Our target is a bacterial protein, HicB-like antitoxin of toxin-antitoxin system domain-containing protein.

Its sequence: MNEPHYHINLFWSGEDQCWIADVPDLKPCSAHGDTRSEAIANINDAIQGWLETASERGMPIPEPRYRPAIYA

Our starting nanobody, numbered sequentially: EVQLVESGGGVVQPGGSLRLSCAASGFTFRLYGMYWYRQAAGIERELIASIGLLGDTFYVDSVKGRFTISRDNSENTMYLQMNSLRAEDTGLYYCASAKNSYAFMPPDEFDYWGQGTLVTVSS

A model of the two together, with the target as the first chain:
């Protein structure tokens, strides 16, 4: 079970009053939740769904290439 | 109470253009991934494009470069600009939405579906 190590952005949206999670290397792949923990659980489900569907359809699995600003 | 209503379908000649709209209500539109599917006669629905919460997009190869998906969160509306239309683009076009969104969700995992708008590309 070699899941690529995708970067997850997690941030608070004051406008929507929730936590938003996004995976920059999987486009699109995002989720939200009322708590940080809920948003992470939901984005993990979305990542799994992305990868399972891509595999079933024979599509390439993107490599994790996102580099956070501390490594620019 | 949740509604997705497609519009903008019609008859167009090959090489022509159409712009489809999907008006949404009854849920927090900006927090959902939005999707266009099409269904030709005798074929299962196929994903053609999707757009995430942050405006990132996915297109299948058969429409890439010809179709552009977009969303306007202030109007709770998603759009599909279809250019350089071909006969094989003929079909019923559906919008769909999902809370945990990713590029090509299986059709049975969507939270909401529209009723479809017909696009016919014929000479």
């Amino acid at each position: 079970m070699n899941e690529p190590h995708y970067h997850i952005n997690l941030f608070w949206s004051g406008e929507d009053q929730c936590w938003i999670a996004d995976v920059p290397d999987l486009k699109p792949c995002s989720a939200h939740g009322d708590t940080r923990s809920e948003a992470i659980a939901n984005i993990n489900d979305a990542i799994q769904g992305w990868l399972e569907t891509a595999s079933e359809r024979g599509m390439p699995i993107p490599e994790p290439r996102y580099r956070p600003a501390i490594y620019a | 109470e949740v509604q997705l209503v497609e519009s903008g379908g019609g008859v167009v000649q090959p090489g022509g253009s159409l712009r489809l709209s999907c008006a949404a209500s009854g849920f927090t539109f900006r927090l959902y991934g939005m999707y266009w599917y099409r269904q030709a006669a005798g074929i299962e629905r196929e994903l053609i494009a999707s757009i995430g919460l942050l405006g990132d997009t996915f297109y299948v190869d058969s429409v890439k470069g010809r179709f552009t998906i977009s969303r306007d969160n202030s109007e709770n509306t998603m759009y599909l600009q279809m250019n350089s239309l071909r006969a094989e683009d003929t079909g019923l076009y559906y919008c769909a939405s999902a809370k945990n969104s990713y590029a090509f969700m299986p059709p049975d995992e969507f939270d909401y579906w529209g009723q479809g708008t017909l696009v016919t590309v014929s000479s």

All structures and outcomes here are computed predictions, unchecked by experiment.

We begin with Leu54→Asn in the binder's CDR2, where leucine rests against target Asp22. In silico, this should not alter affinity, and the starting design remains the incumbent. Asparagine only grazes that aspartate, while binder Asp56 gains a salt bridge to target Lys27, perhaps compensating.

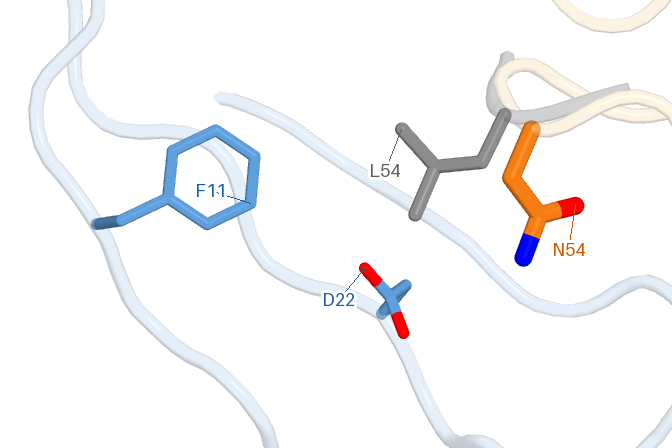
Leu54→Asn beside target Phe11 and Asp22, with the old side chain gray, the new orange and target residues blue. Here and below, any dashes link polar atoms that lie close in one sampled model; the text counts only contacts that most of the models share.

Next come Leu31→Tyr and Phe104→Asn. The CDR1 leucine touches target Asp16, Cys18, Ile20 and His32; the CDR3 phenylalanine covers target Trp50, Thr53, Ala54, Arg57 and Met59. If tested, the pair should come out behind the incumbent. No reliable pose emerges, so crowding at 31 and lost hydrophobic contact at 104 are only guesses.

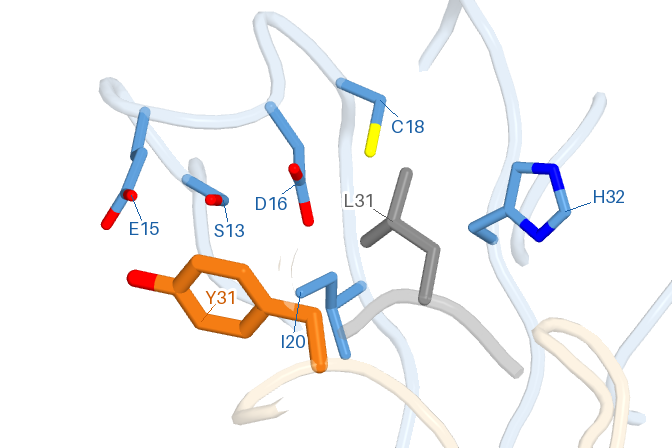
Leu31→Tyr among target Asp16, Cys18, Ile20 and His32.

Round three is Asn100→Tyr in CDR3, where asparagine meets target Ala31 and Asn42. The predicted effect on binding is neutral, so asparagine stays. Tyrosine packs only against target Asn42, and its bulk apparently buys nothing.

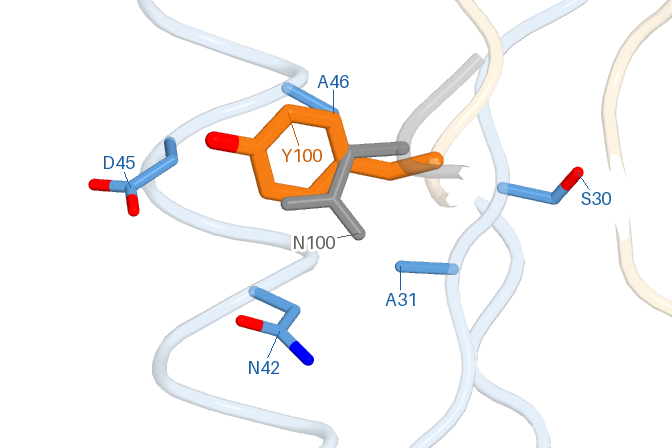
Asn100→Tyr near target Ala31, Asn42 and Asp45.

Now we pair Leu31→Trp, at the contact around target Ile20 and His32, with Gly52→His in CDR2, where glycine just brushes target Pro28. In silico, this should lower affinity. The binder cannot be placed with confidence; either larger side chain may lack room.

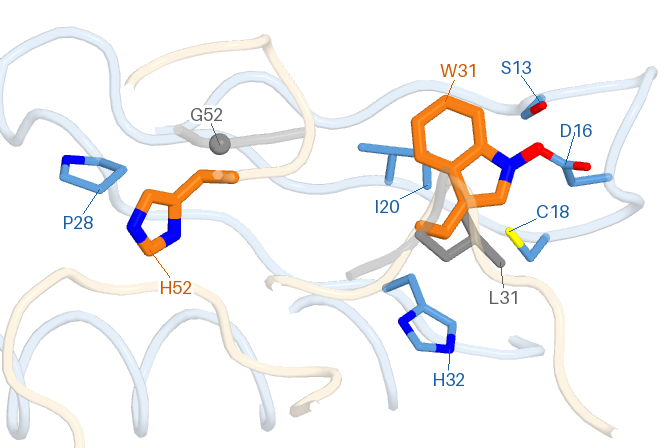
Leu31→Trp and Gly52→His with target Cys18, Ile20, Pro28 and His32.

Glu109→Asp and Phe110→Ala change CDR3 residues that make no lasting contact with the target. If tested, this design should come out ahead, and it becomes the incumbent. The new residues make no lasting contact either, and binder Phe58 loses touch with target Met59. The contacts do not explain the gain.

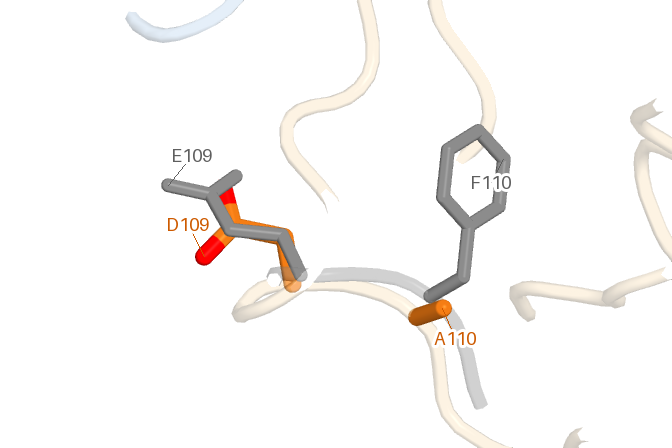
Glu109→Asp and Phe110→Ala, with no target residue close enough to draw.

Round six combines Leu31→Ser, again at the patch around target Ile20, with Ala103→Trp. This CDR3 alanine touches target Pro28 and Trp50 and shares a backbone hydrogen bond with that proline. The predicted effect is strongly unfavorable for binding. Without a trustworthy pose, we can only suspect that serine gives up nonpolar packing or that tryptophan is too large.

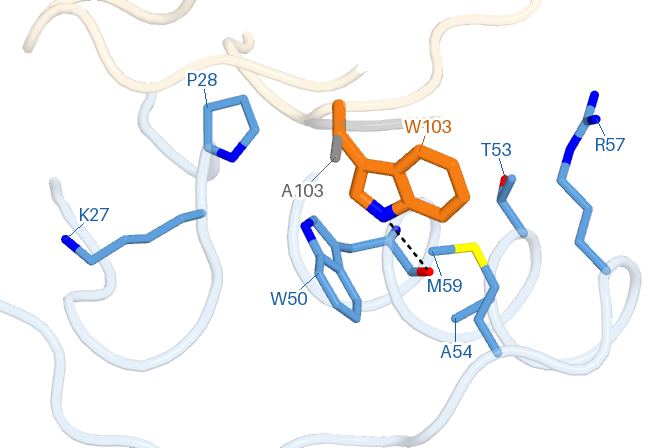
Ala103→Trp near target Pro28, Trp50 and Met59.

Now take Ala103→Pro, at that same alanine, with Pro106→Arg, where proline scarcely reaches target Thr53. In silico, the pair should raise affinity, and both substitutions are carried forward. Binder Arg106 lies against target Thr53 and forms salt bridges with Glu52 and Glu56 on the same helix. Binder Pro103 keeps alanine's packing but, having no amide hydrogen, loses the backbone bond, and CDR1 sheds some contacts. The charge pairing plausibly outweighs these losses, though this round cannot separate the substitutions.

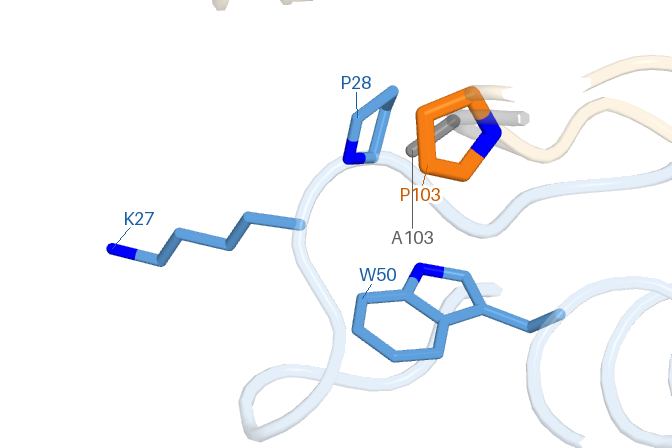
Ala103→Pro beside target Lys27, Pro28 and Trp50.

Asn100→Tyr returns, now with Ser101→Ala. The asparagine touches target Asn42, and the serine pairs backbone to backbone with target Ser30. If tested, this design should trail the incumbent. The backbone bond survives and tyrosine spreads over target Ala31, Asn42, Asp45 and Ala46, but binder Lys99 loses target His32 and its salt bridge to target Glu38. That may be the cost, although the incumbent has changed since round three, so we cannot single out either substitution.

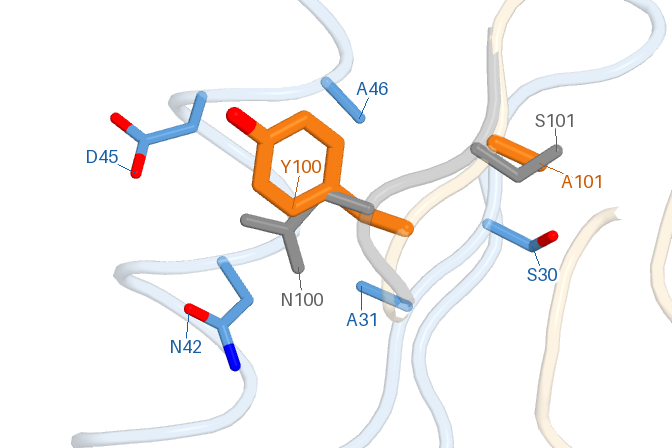
Asn100→Tyr and Ser101→Ala with target Ser30, Ala31, Asn42, Asp45 and Ala46.

In CDR1, Arg30→Tyr replaces an arginine that forms a salt bridge with target Asp16. The expected effect on binding is unfavorable. Tyrosine still touches the aspartate and hydrogen-bonds to it, which suggests that a neutral donor cannot replace a positive charge here.

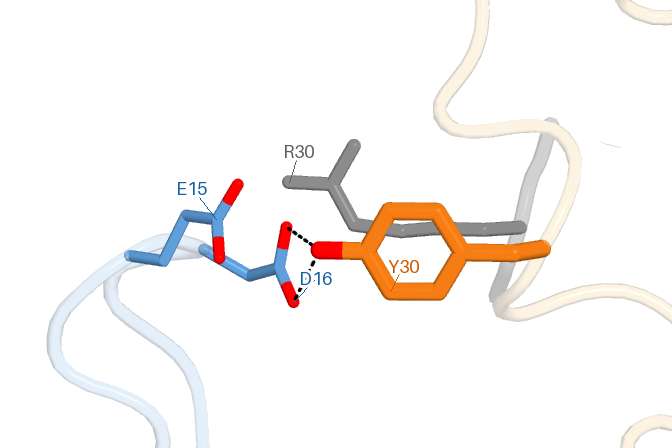
Arg30→Tyr facing target Glu15 and Asp16.

Round ten brings Lys99→Arg and Ser101→Arg. The lysine rests on target His32 and pairs with target Glu38; the serine holds the backbone of target Ser30. In silico, affinity should fall sharply. No dependable pose results. Perhaps this stretch lies too close to the target's strand to fit bulky guanidinium groups, despite the acidic residues nearby.

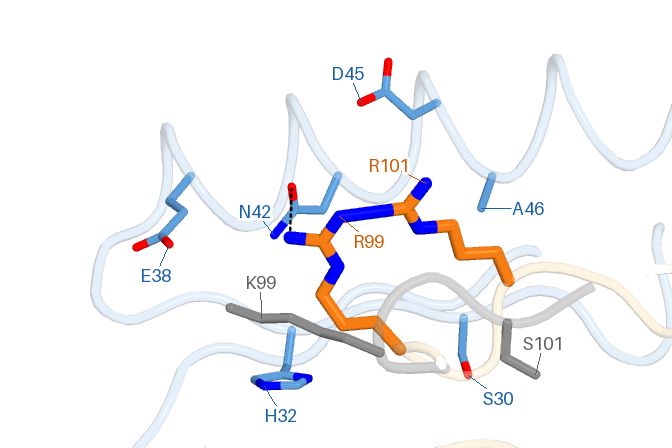
Lys99→Arg and Ser101→Arg near target Ser30, His32, Glu38 and Asp45.

Next are Arg30→Lys and Tyr102→Phe. The arginine pairs with target Asp16, while the tyrosine lies along the target helix at Ala46, Gly49, Trp50 and Thr53. If tested, the pair should finish far behind the incumbent. Lysine bridges to target Glu15 and Asp16, but phenylalanine loses target Thr53, and binder Arg106 lets go of target Thr53 and Glu56. The tyrosine hydroxyl may help seat CDR3 on the helix, though either substitution could be responsible.

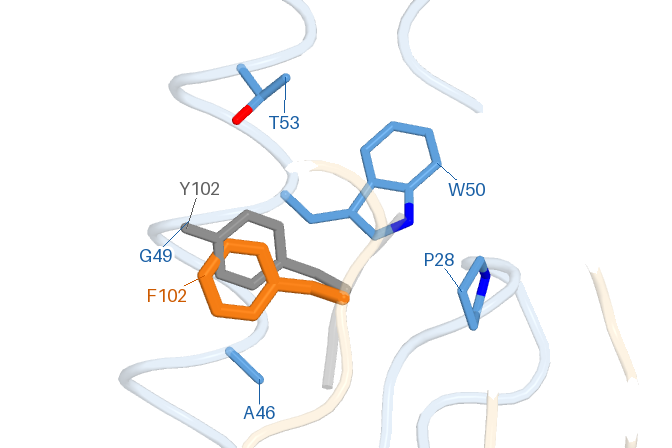
Tyr102→Phe beside target Ala46, Gly49, Trp50 and Thr53.

Consider Pro103→Thr with Phe104→Thr. The proline touches target Pro28 and Trp50, and the phenylalanine now touches target Arg57 and Met59. The computed effect on binding is very unfavorable. Yet hydrogen bonds appear: binder Thr103 makes them with target Lys27, Pro28 and Trp50, and binder Thr104 with target Thr53. Polar groups pay to shed water, so these bonds may not repay the loss of nonpolar rings. Binder Lys99 also loses its salt bridge.

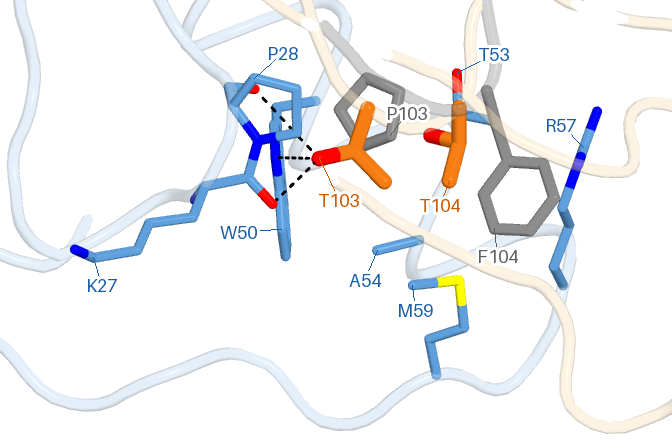
Pro103→Thr and Phe104→Thr among target Pro28, Trp50, Thr53, Arg57 and Met59.

Arg106→Leu changes the residue that touches target Thr53 and bridges to target Glu52 and Glu56. In silico, this should lower affinity. Leucine keeps the threonine contact but cannot form salt bridges, and binder Tyr102 slips off that threonine. This supports the idea that charge matters at 106.

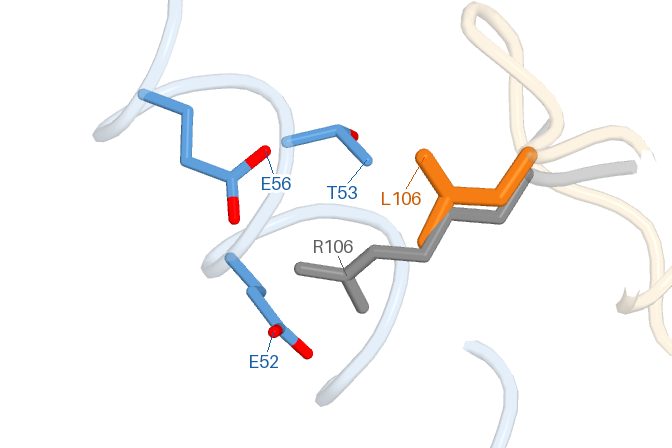
Arg106→Leu beside target Glu52, Thr53 and Glu56.

With Pro103→Met, we revisit the proline lying against target Pro28 and Trp50. If tested, this should come out ahead of the incumbent, and we keep it. Methionine retains both contacts, reaches target Met59 and restores the backbone bond to target Pro28. Binder Phe104 also gains a backbone hydrogen bond with target Thr53. The likely advantage is a free backbone amide combined with a flexible, hydrophobic side chain.

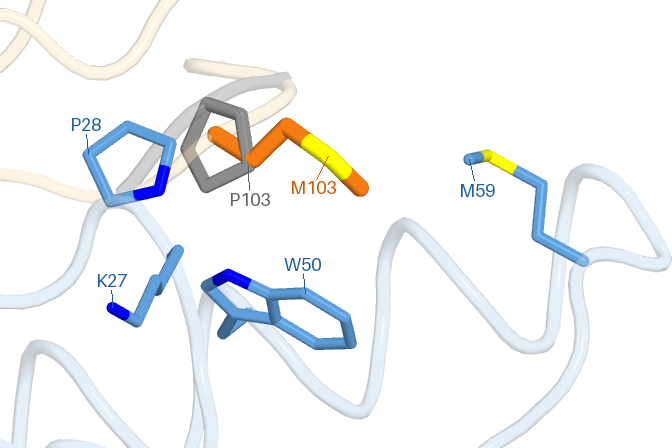
Pro103→Met among target Pro28, Trp50 and Met59.

Now Tyr102→Gly comes with Met103→Pro. The tyrosine lines the target helix from Ala46 to Thr53, and the methionine holds the contacts we just saw. The predicted effect on binding is heavily unfavorable, and no convincing pose is found. Proline already trails methionine, and glycine probably adds to the damage by removing the ring and loosening the loop.

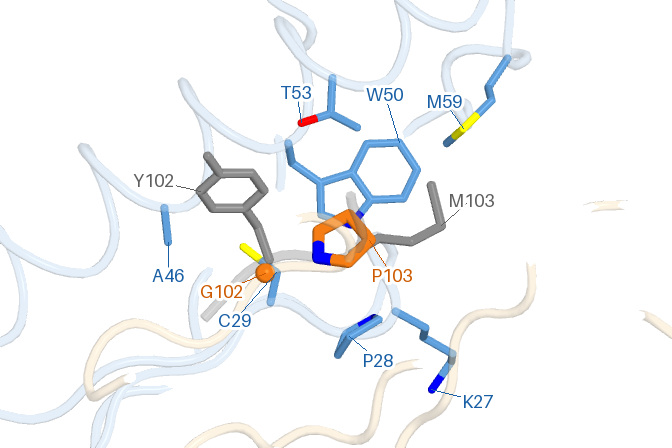
Tyr102→Gly and Met103→Pro with target Pro28, Ala46, Trp50, Thr53 and Met59.

Asn100→Asp alters the asparagine resting on target Asn42. In silico, affinity should drop. Aspartate only skims the surface, and binder Lys99 loses its bridge to target Glu38. A negative charge is probably unwelcome near target Glu38 and Asp45.

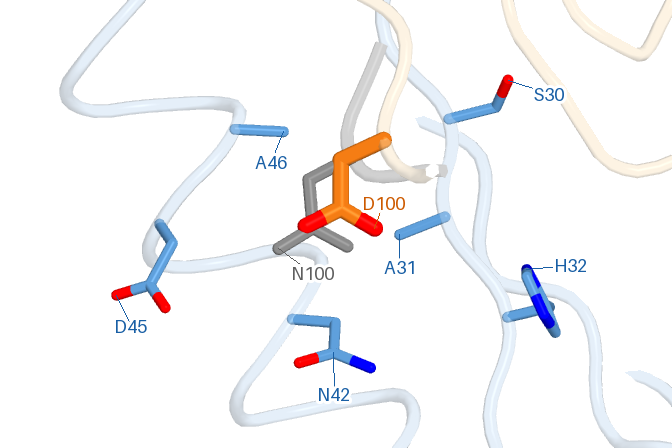
Asn100→Asp near target Ser30, Asn42 and Asp45.

The best design therefore carries Ala103→Met, Pro106→Arg, Glu109→Asp and Phe110→Ala. It is predicted to bind far better than the start, with moderate confidence in the modelled interface.

Its sequence: EVQLVESGGGVVQPGGSLRLSCAASGFTFRLYGMYWYRQAAGIERELIASIGLLGDTFYVDSVKGRFTISRDNSENTMYLQMNSLRAEDTGLYYCASAKNSYMFMRPDDADYWGQGTLVTVSS

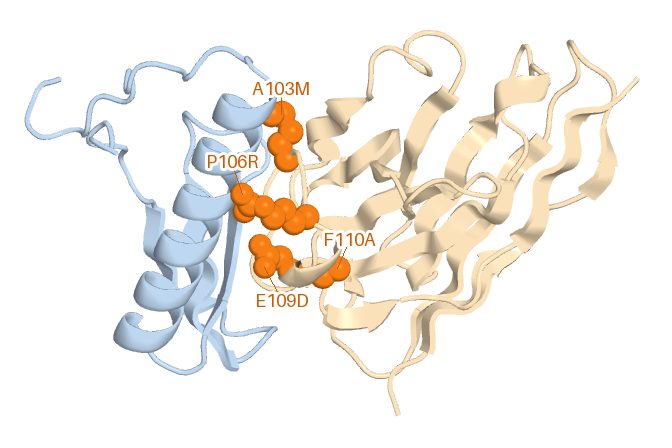
The final complex, with the target pale blue, the binder pale orange and side chains that differ from the start as orange spheres.

So what does this target want? The predictions favor a CDR3 whose backbone at 101 and 103 bonds to target Ser30 and Pro28, with tyrosine at 102, methionine at 103 and phenylalanine at 104 covering the surface around target Trp50. They favor positive charges around that core: binder Arg30 for target Glu15 and Asp16, binder Lys99 for target Glu38, and binder Arg106 for target Glu52 and Glu56. They also favor keeping the binder's Leu31 and Ser101 and, for unexplained reasons, its Asp109 and Ala110 together.

Single substitutions argue against removing the charge at 30 or 106, putting an acid at 100, or choosing proline over methionine at 103. Paired substitutions warn, less decisively, against resizing 31, crowding 101, and trading the rings at 102 and 104 for small or polar residues, even when new hydrogen bonds appear.